Researcher: The target is the Caulobacter UPF0311 protein ASD47_22965, or possibly one domain of it: MFAVALGLATPVAAQAPADTAPTRLVFEEVVTMGPTQIIGDTPLGRRQRMPITGGTFKGEKLAGRVLPGADWQLVRADGTITINAEYMIETDDKVQIHVHNVGIVRLPKKDGDKFYMWAAPTFEAPIGRYDWLNQAIFVSKVEAAGDKDHPAARILIYQVD

The starting binder is a nanobody, numbered sequentially along its chain: QVQLQESGGGLVQAGGSLRLSCAASAADIDKYDMGWYRQAPGKERAAAAAAFSDGSTIAADSVKGRFTISRDNAKNTVYLQMNSLKPEDTAVYYCAAWNMLLSSEMYWGQGTQVTVSS

Where does it sit?

Modeller: Its CDR3 loop lies across target strands and loops, including hydrophobic Met33, Leu107 and Phe115, while CDR2 meets the target's Ile38 and Arg46. All structures and binding effects here come from computation, not experiment. Substitutions are always in the binder, and the residues they contact belong to the target.

Researcher: How do phenylalanine 52 to tyrosine, serine 56 to tyrosine and leucine 101 to isoleucine together affect recognition?

Modeller: Predicted recognition suffers. In CDR2, position 52 leaves Arg46, and 56 moves its hydrogen bond from Arg46 to Asp41. In CDR3, Ile101 keeps Met33 and Pro151 but loses Met50, Ala152, Ala153 and backbone hydrogen bonds to Ala145 and Gly146. Any of these could matter. The start remains the running best.

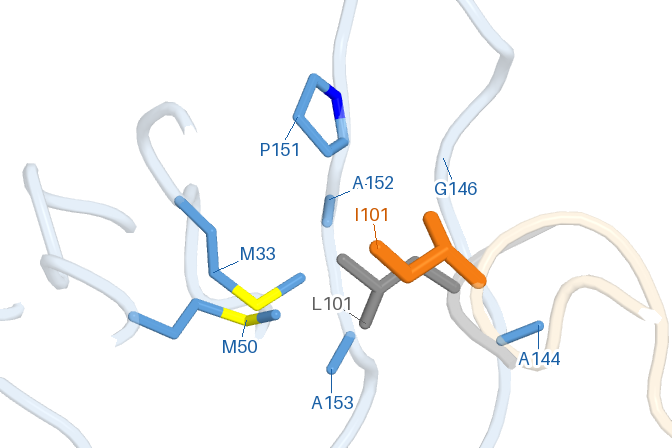
Leucine 101 to isoleucine near Met33, Met50 and Pro151, with the old side chain gray, the new one orange and target residues blue. Each close-up shows one of several predicted models, with close polar atoms joined by dashes; the discussion ignores those that don't recur across predictions.

Researcher: Up, down or flat: binding after leucine 102 to valine?

Modeller: Flat, by prediction, so leucine stays. The shorter side chain keeps Asp147 but gives up Gly146 and Lys148, suggesting those contacts contribute little.

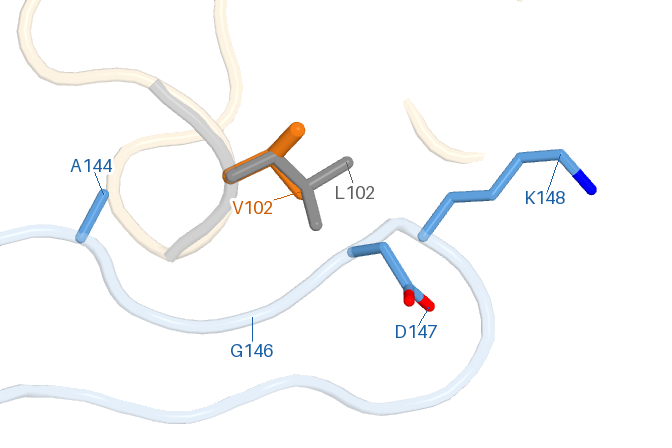
Leucine 102 to valine beside the target's Gly146, Asp147 and Lys148.

Researcher: Is the mutant with lysine 31 to tryptophan and leucine 102 to arginine worth pursuing?

Modeller: No, it is predicted to bind worse. Trp31 in CDR1 rests against Lys148, which lysine only grazed. Arg102 retains just Asp147, without forming a salt bridge. Valine lost the same contacts harmlessly, so they don't explain the decline.

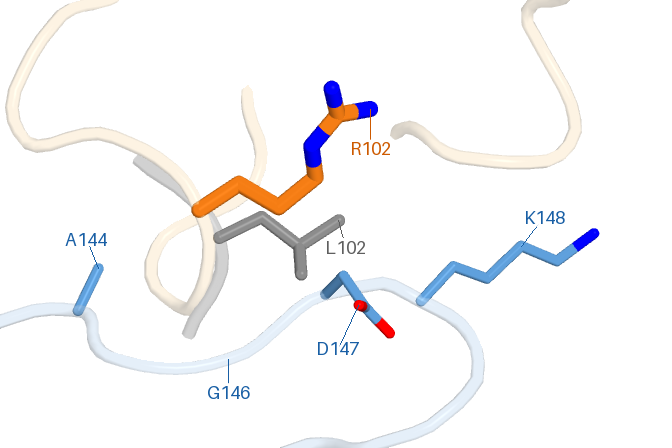
Leucine 102 to arginine near the target's Asp147 and Lys148.

Researcher: Should serine 103 to asparagine keep, gain or lose binding?

Modeller: It is expected to lose binding. Both residues merely brush Phe115 and Ala144, so the contacts offer no reason.

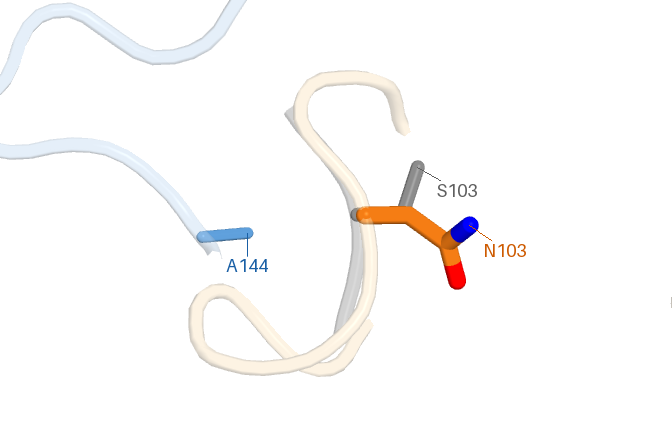
Serine 103 to asparagine beside the target's Ala144.

Researcher: What do leucine 102 to tyrosine and glutamate 105 to tyrosine do to recognition?

Modeller: Predicted recognition improves, and this mutant becomes the running best. Tyr102 keeps Asp147 and Lys148 while losing Gly146. Where glutamate hardly reached the target, Tyr105 lies against Gly112, Asp113 and Lys114. A broad ring plausibly suits that loop, though the two substitutions aren't separated here.

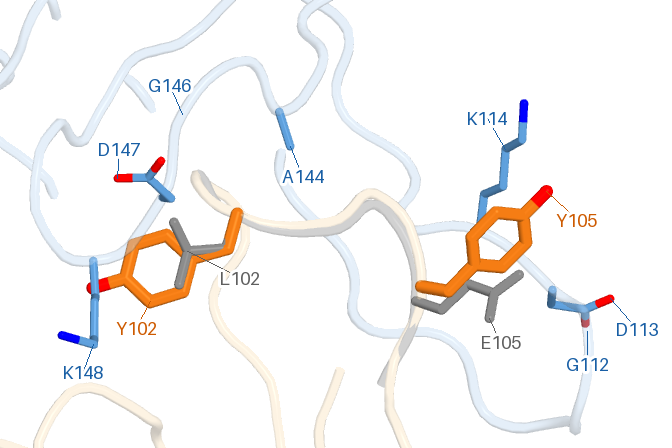
Leucine 102 to tyrosine and glutamate 105 to tyrosine, with the target's Gly112 to Lys114, Asp147 and Lys148.

Researcher: Up, down or flat after lysine 31 to arginine, tyrosine 102 to leucine and serine 104 to aspartate?

Modeller: Flat in the prediction, so none is kept. Arg31 adds a salt bridge to Asp149 and a hydrogen bond to Lys148's backbone. Asp104 adds contact with Glu143 and a hydrogen bond to Ala144's backbone, while Leu102 touches what tyrosine did. Extra polar bonds may only repay the cost of displacing water.

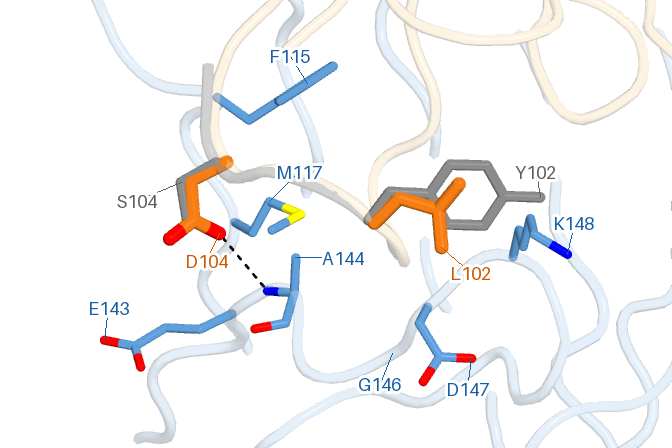
Serine 104 to aspartate and tyrosine 102 to leucine, near the target's Glu143, Ala144, Asp147 and Lys148.

Researcher: Is serine 56 to asparagine with tryptophan 98 to phenylalanine and serine 104 to glycine worth pursuing?

Modeller: No, predicted binding is far worse. Asn56 touches Ile38 and Arg46 but loses serine's hydrogen bond. The smaller ring at 98 keeps Phe115 without reaching Leu107. Gly104 still pairs with Phe115's backbone but leaves Lys114, and may loosen CDR3. The blame can't be divided.

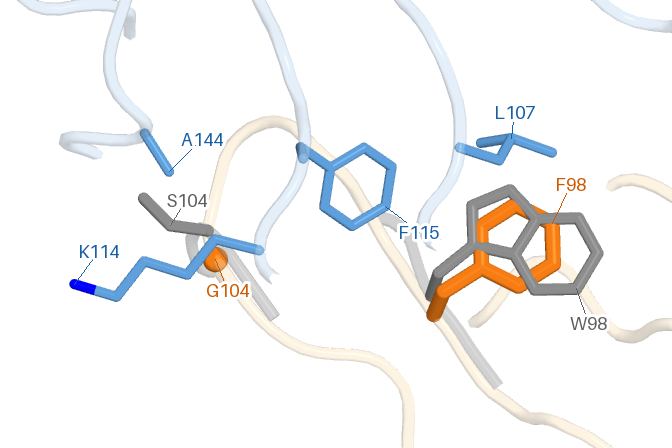
Serine 104 to glycine and tryptophan 98 to phenylalanine, with the target's Leu107, Lys114 and Phe115.

Researcher: Keep, gain or lose, for leucine 101 to valine plus tyrosine 105 to valine?

Modeller: A large loss is expected. Val101 gives up Met50, Ala152 and the backbone bond to Ala145, and the binder's Val105 only skims the loop tyrosine covered. Like isoleucine, valine branches next to the backbone, which may fit poorly in the hydrophobic pocket around 101.

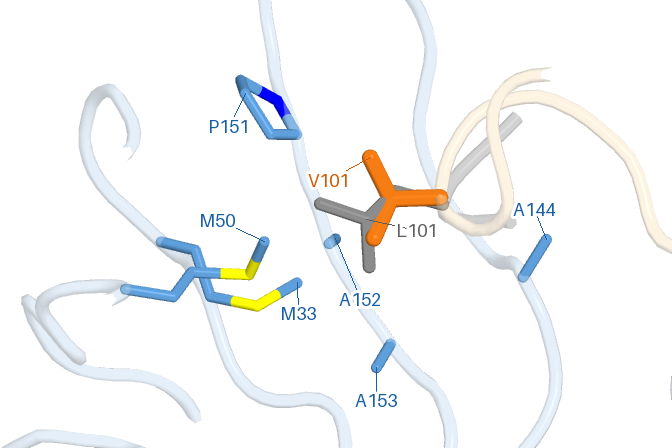
Leucine 101 to valine among the target's Met33, Met50, Pro151 and Ala152.

Researcher: How does recognition respond to threonine 57 to proline, methionine 100 to tyrosine and serine 104 to asparagine?

Modeller: It is predicted to improve, and all three enter the running best. Tyr100 keeps methionine's contacts with the target's Val105, Phe115 and Met117, adds Ile81 and hydrogen-bonds to Gln73. That seems apt for a hydrophobic patch with a polar rim. Asn104 adds a hydrogen bond to Ala144's backbone, while position 57 has no lasting contact either way. The gain belongs to the set, and comes despite framework Arg45 losing its salt bridge to Asp111.

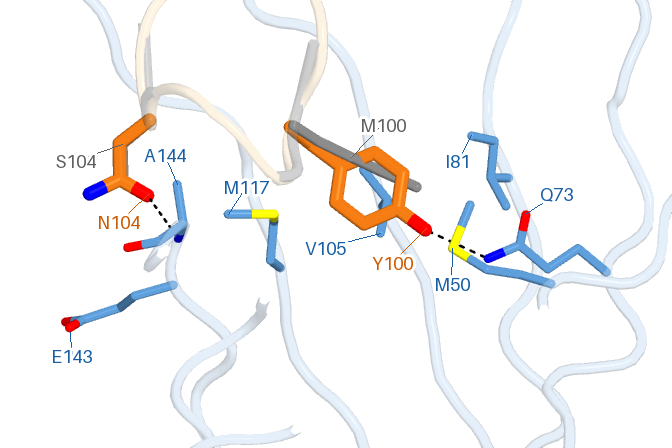
Methionine 100 to tyrosine and serine 104 to asparagine, with the target's Gln73, Ile81, Met117 and Ala144.

Researcher: Up, down or flat after aspartate 54 to glutamate?

Modeller: Up, by prediction, so it joins the running best. Glu54 still touches Ile38 but loses aspartate's salt bridge to Arg46. Meanwhile the binder's Ser56 gains a backbone hydrogen bond with Arg46, and Asn104 reaches Glu143. Perhaps the longer side chain lets the loops settle differently.

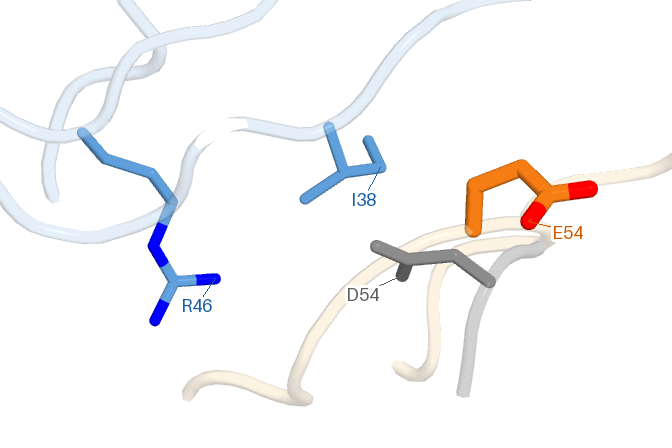
Aspartate 54 to glutamate beside the target's Ile38 and Arg46.

Researcher: Is proline 57 to leucine with tyrosine 105 to valine worth pursuing?

Modeller: No, it is predicted to bind far worse. Leu57 loses proline's faint touch on Arg46. Valine again fails to cover Gly112 to Lys114, and neighbouring Asn104 slips off Lys114 and Glu143. Two large losses now share this valine, which implicates it without isolating it.

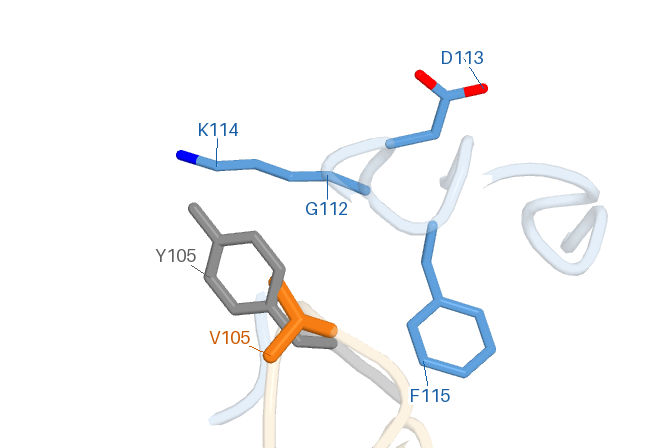
Tyrosine 105 to valine along the target's Gly112 to Phe115.

Researcher: Would asparagine 104 to tryptophan keep, gain or lose binding?

Modeller: It is expected to lose binding. Tryptophan adds Met117 and Lys141 but forfeits the hydrogen bond to Ala144, and the binder's Leu101 loses Ala152. Its bulk may disturb the neighbouring fit.

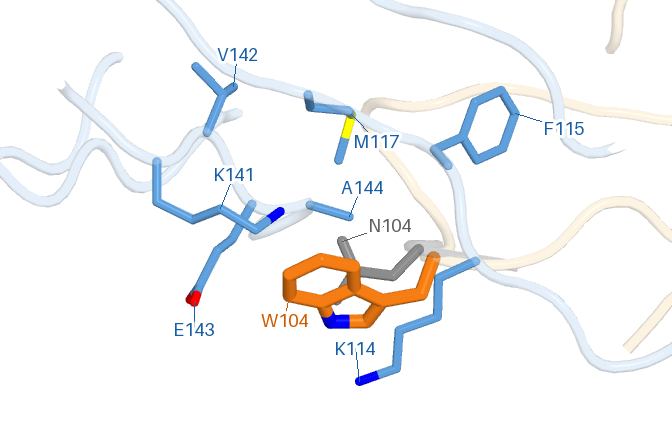
Asparagine 104 to tryptophan near the target's Met117, Lys141 and Ala144.

Researcher: What happens to recognition with tyrosine 100 to phenylalanine, asparagine 104 to aspartate and tyrosine 105 to glutamate?

Modeller: It suffers in the prediction. Phe100 keeps the hydrophobic contacts but has no hydroxyl for Gln73. Asp104 keeps its hydrogen bonds but leaves Glu143, and Glu105 scarcely meets its loop. Each gives something up, so none can be singled out.

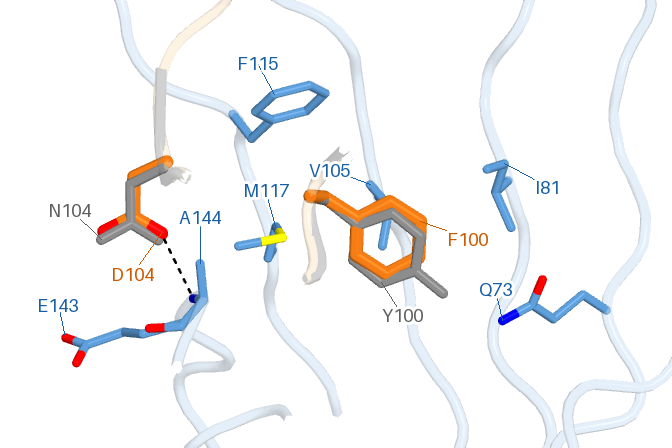
Tyrosine 100 to phenylalanine and asparagine 104 to aspartate, with the target's Gln73, Phe115 and Glu143.

Researcher: Up, down or flat after proline 57 to tyrosine and serine 103 to aspartate?

Modeller: Down, as modelled. Position 57 still just grazes Arg46, and 103 grazes Phe115 and Ala144. The binder's Ser56 loses its backbone bond with Arg46, so the effect may be indirect, through loop shape.

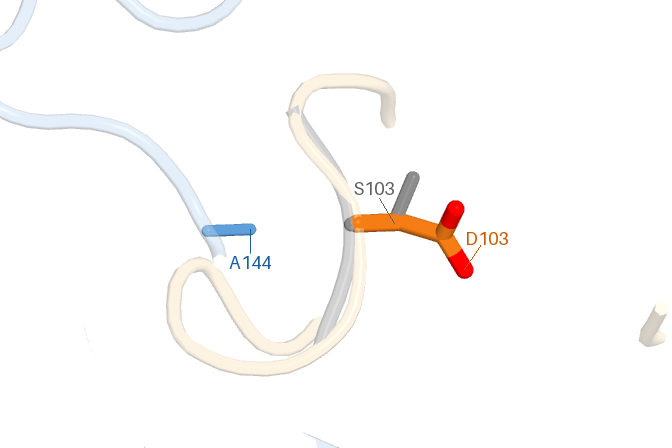
Proline's partner substitution, serine 103 to aspartate, beside the target's Ala144.

Researcher: Is tyrosine 105 to lysine worth pursuing?

Modeller: No, predicted binding is worse. Lysine retains Lys114 but loses Gly112 and Asp113, and the binder's Asn104 comes off Lys114. This lone substitution shows that tyrosine matters, probably by covering more loop than lysine, glutamate or valine can.

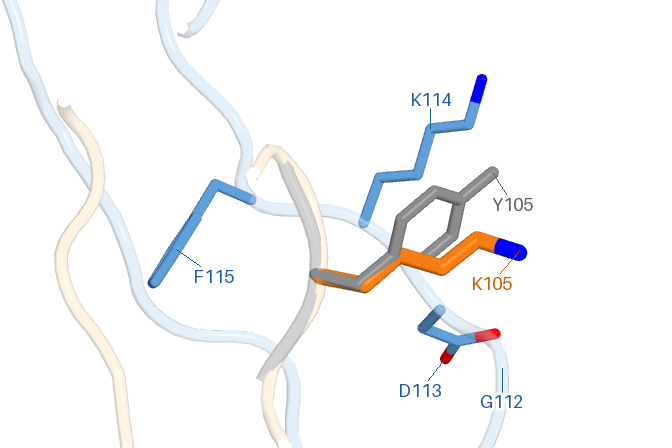
Tyrosine 105 to lysine beside the target's Gly112, Asp113 and Lys114.

Researcher: Keep, gain or lose, for lysine 31 to threonine?

Modeller: It is expected to keep binding about level, so lysine stays. Threonine nearly lets go of Lys148, but the binder's Asp28 and Asp30 form salt bridges with it, perhaps compensating.

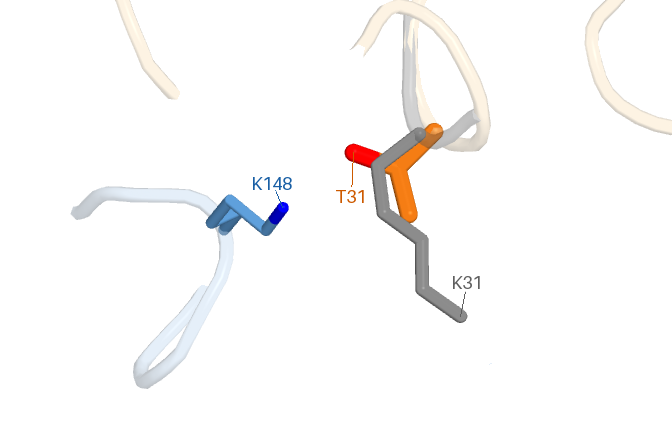
Lysine 31 to threonine beside the target's Lys148.

Researcher: Which design is best overall?

Modeller: The one carrying Glu54, Pro57, Tyr100, Tyr102, Asn104 and Tyr105. It is predicted to bind far better than the start, with a confidently modelled interface: QVQLQESGGGLVQAGGSLRLSCAASAADIDKYDMGWYRQAPGKERAAAAAAFSEGSPIAADSVKGRFTISRDNAKNTVYLQMNSLKPEDTAVYYCAAWNYLYSNYMYWGQGTQVTVSS

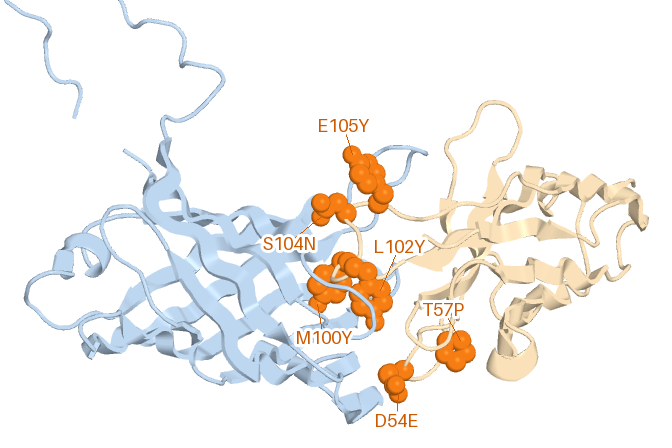
The final complex, with the target pale blue, the binder pale orange and side chains that differ from the start as orange spheres.

Researcher: What does this target want from a binder?

Modeller: The predictions favor a CDR3 that combines hydrophobic packing with backbone hydrogen bonds. Tyrosine at 105 covers the target's Gly112 to Lys114, and a modest polar residue such as asparagine at 104 bonds to Phe115 and Ala144. Evidence from combined substitutions also supports leucine at 101 in the Met33 and Met50 pocket, tyrosine at 100 reaching Gln73, and tryptophan at 98 spanning Leu107 and Phe115. In CDR2, glutamate is preferred to aspartate at 54, with Ser56 bonding to Arg46. Positions 31 and 102 tolerate some variation.

The predictions argue against isoleucine or valine at 101, tryptophan at 104, replacing Ser103 with asparagine or aspartate, and trading Tyr105 for a small or charged residue. An added salt bridge does not by itself promise better predicted binding.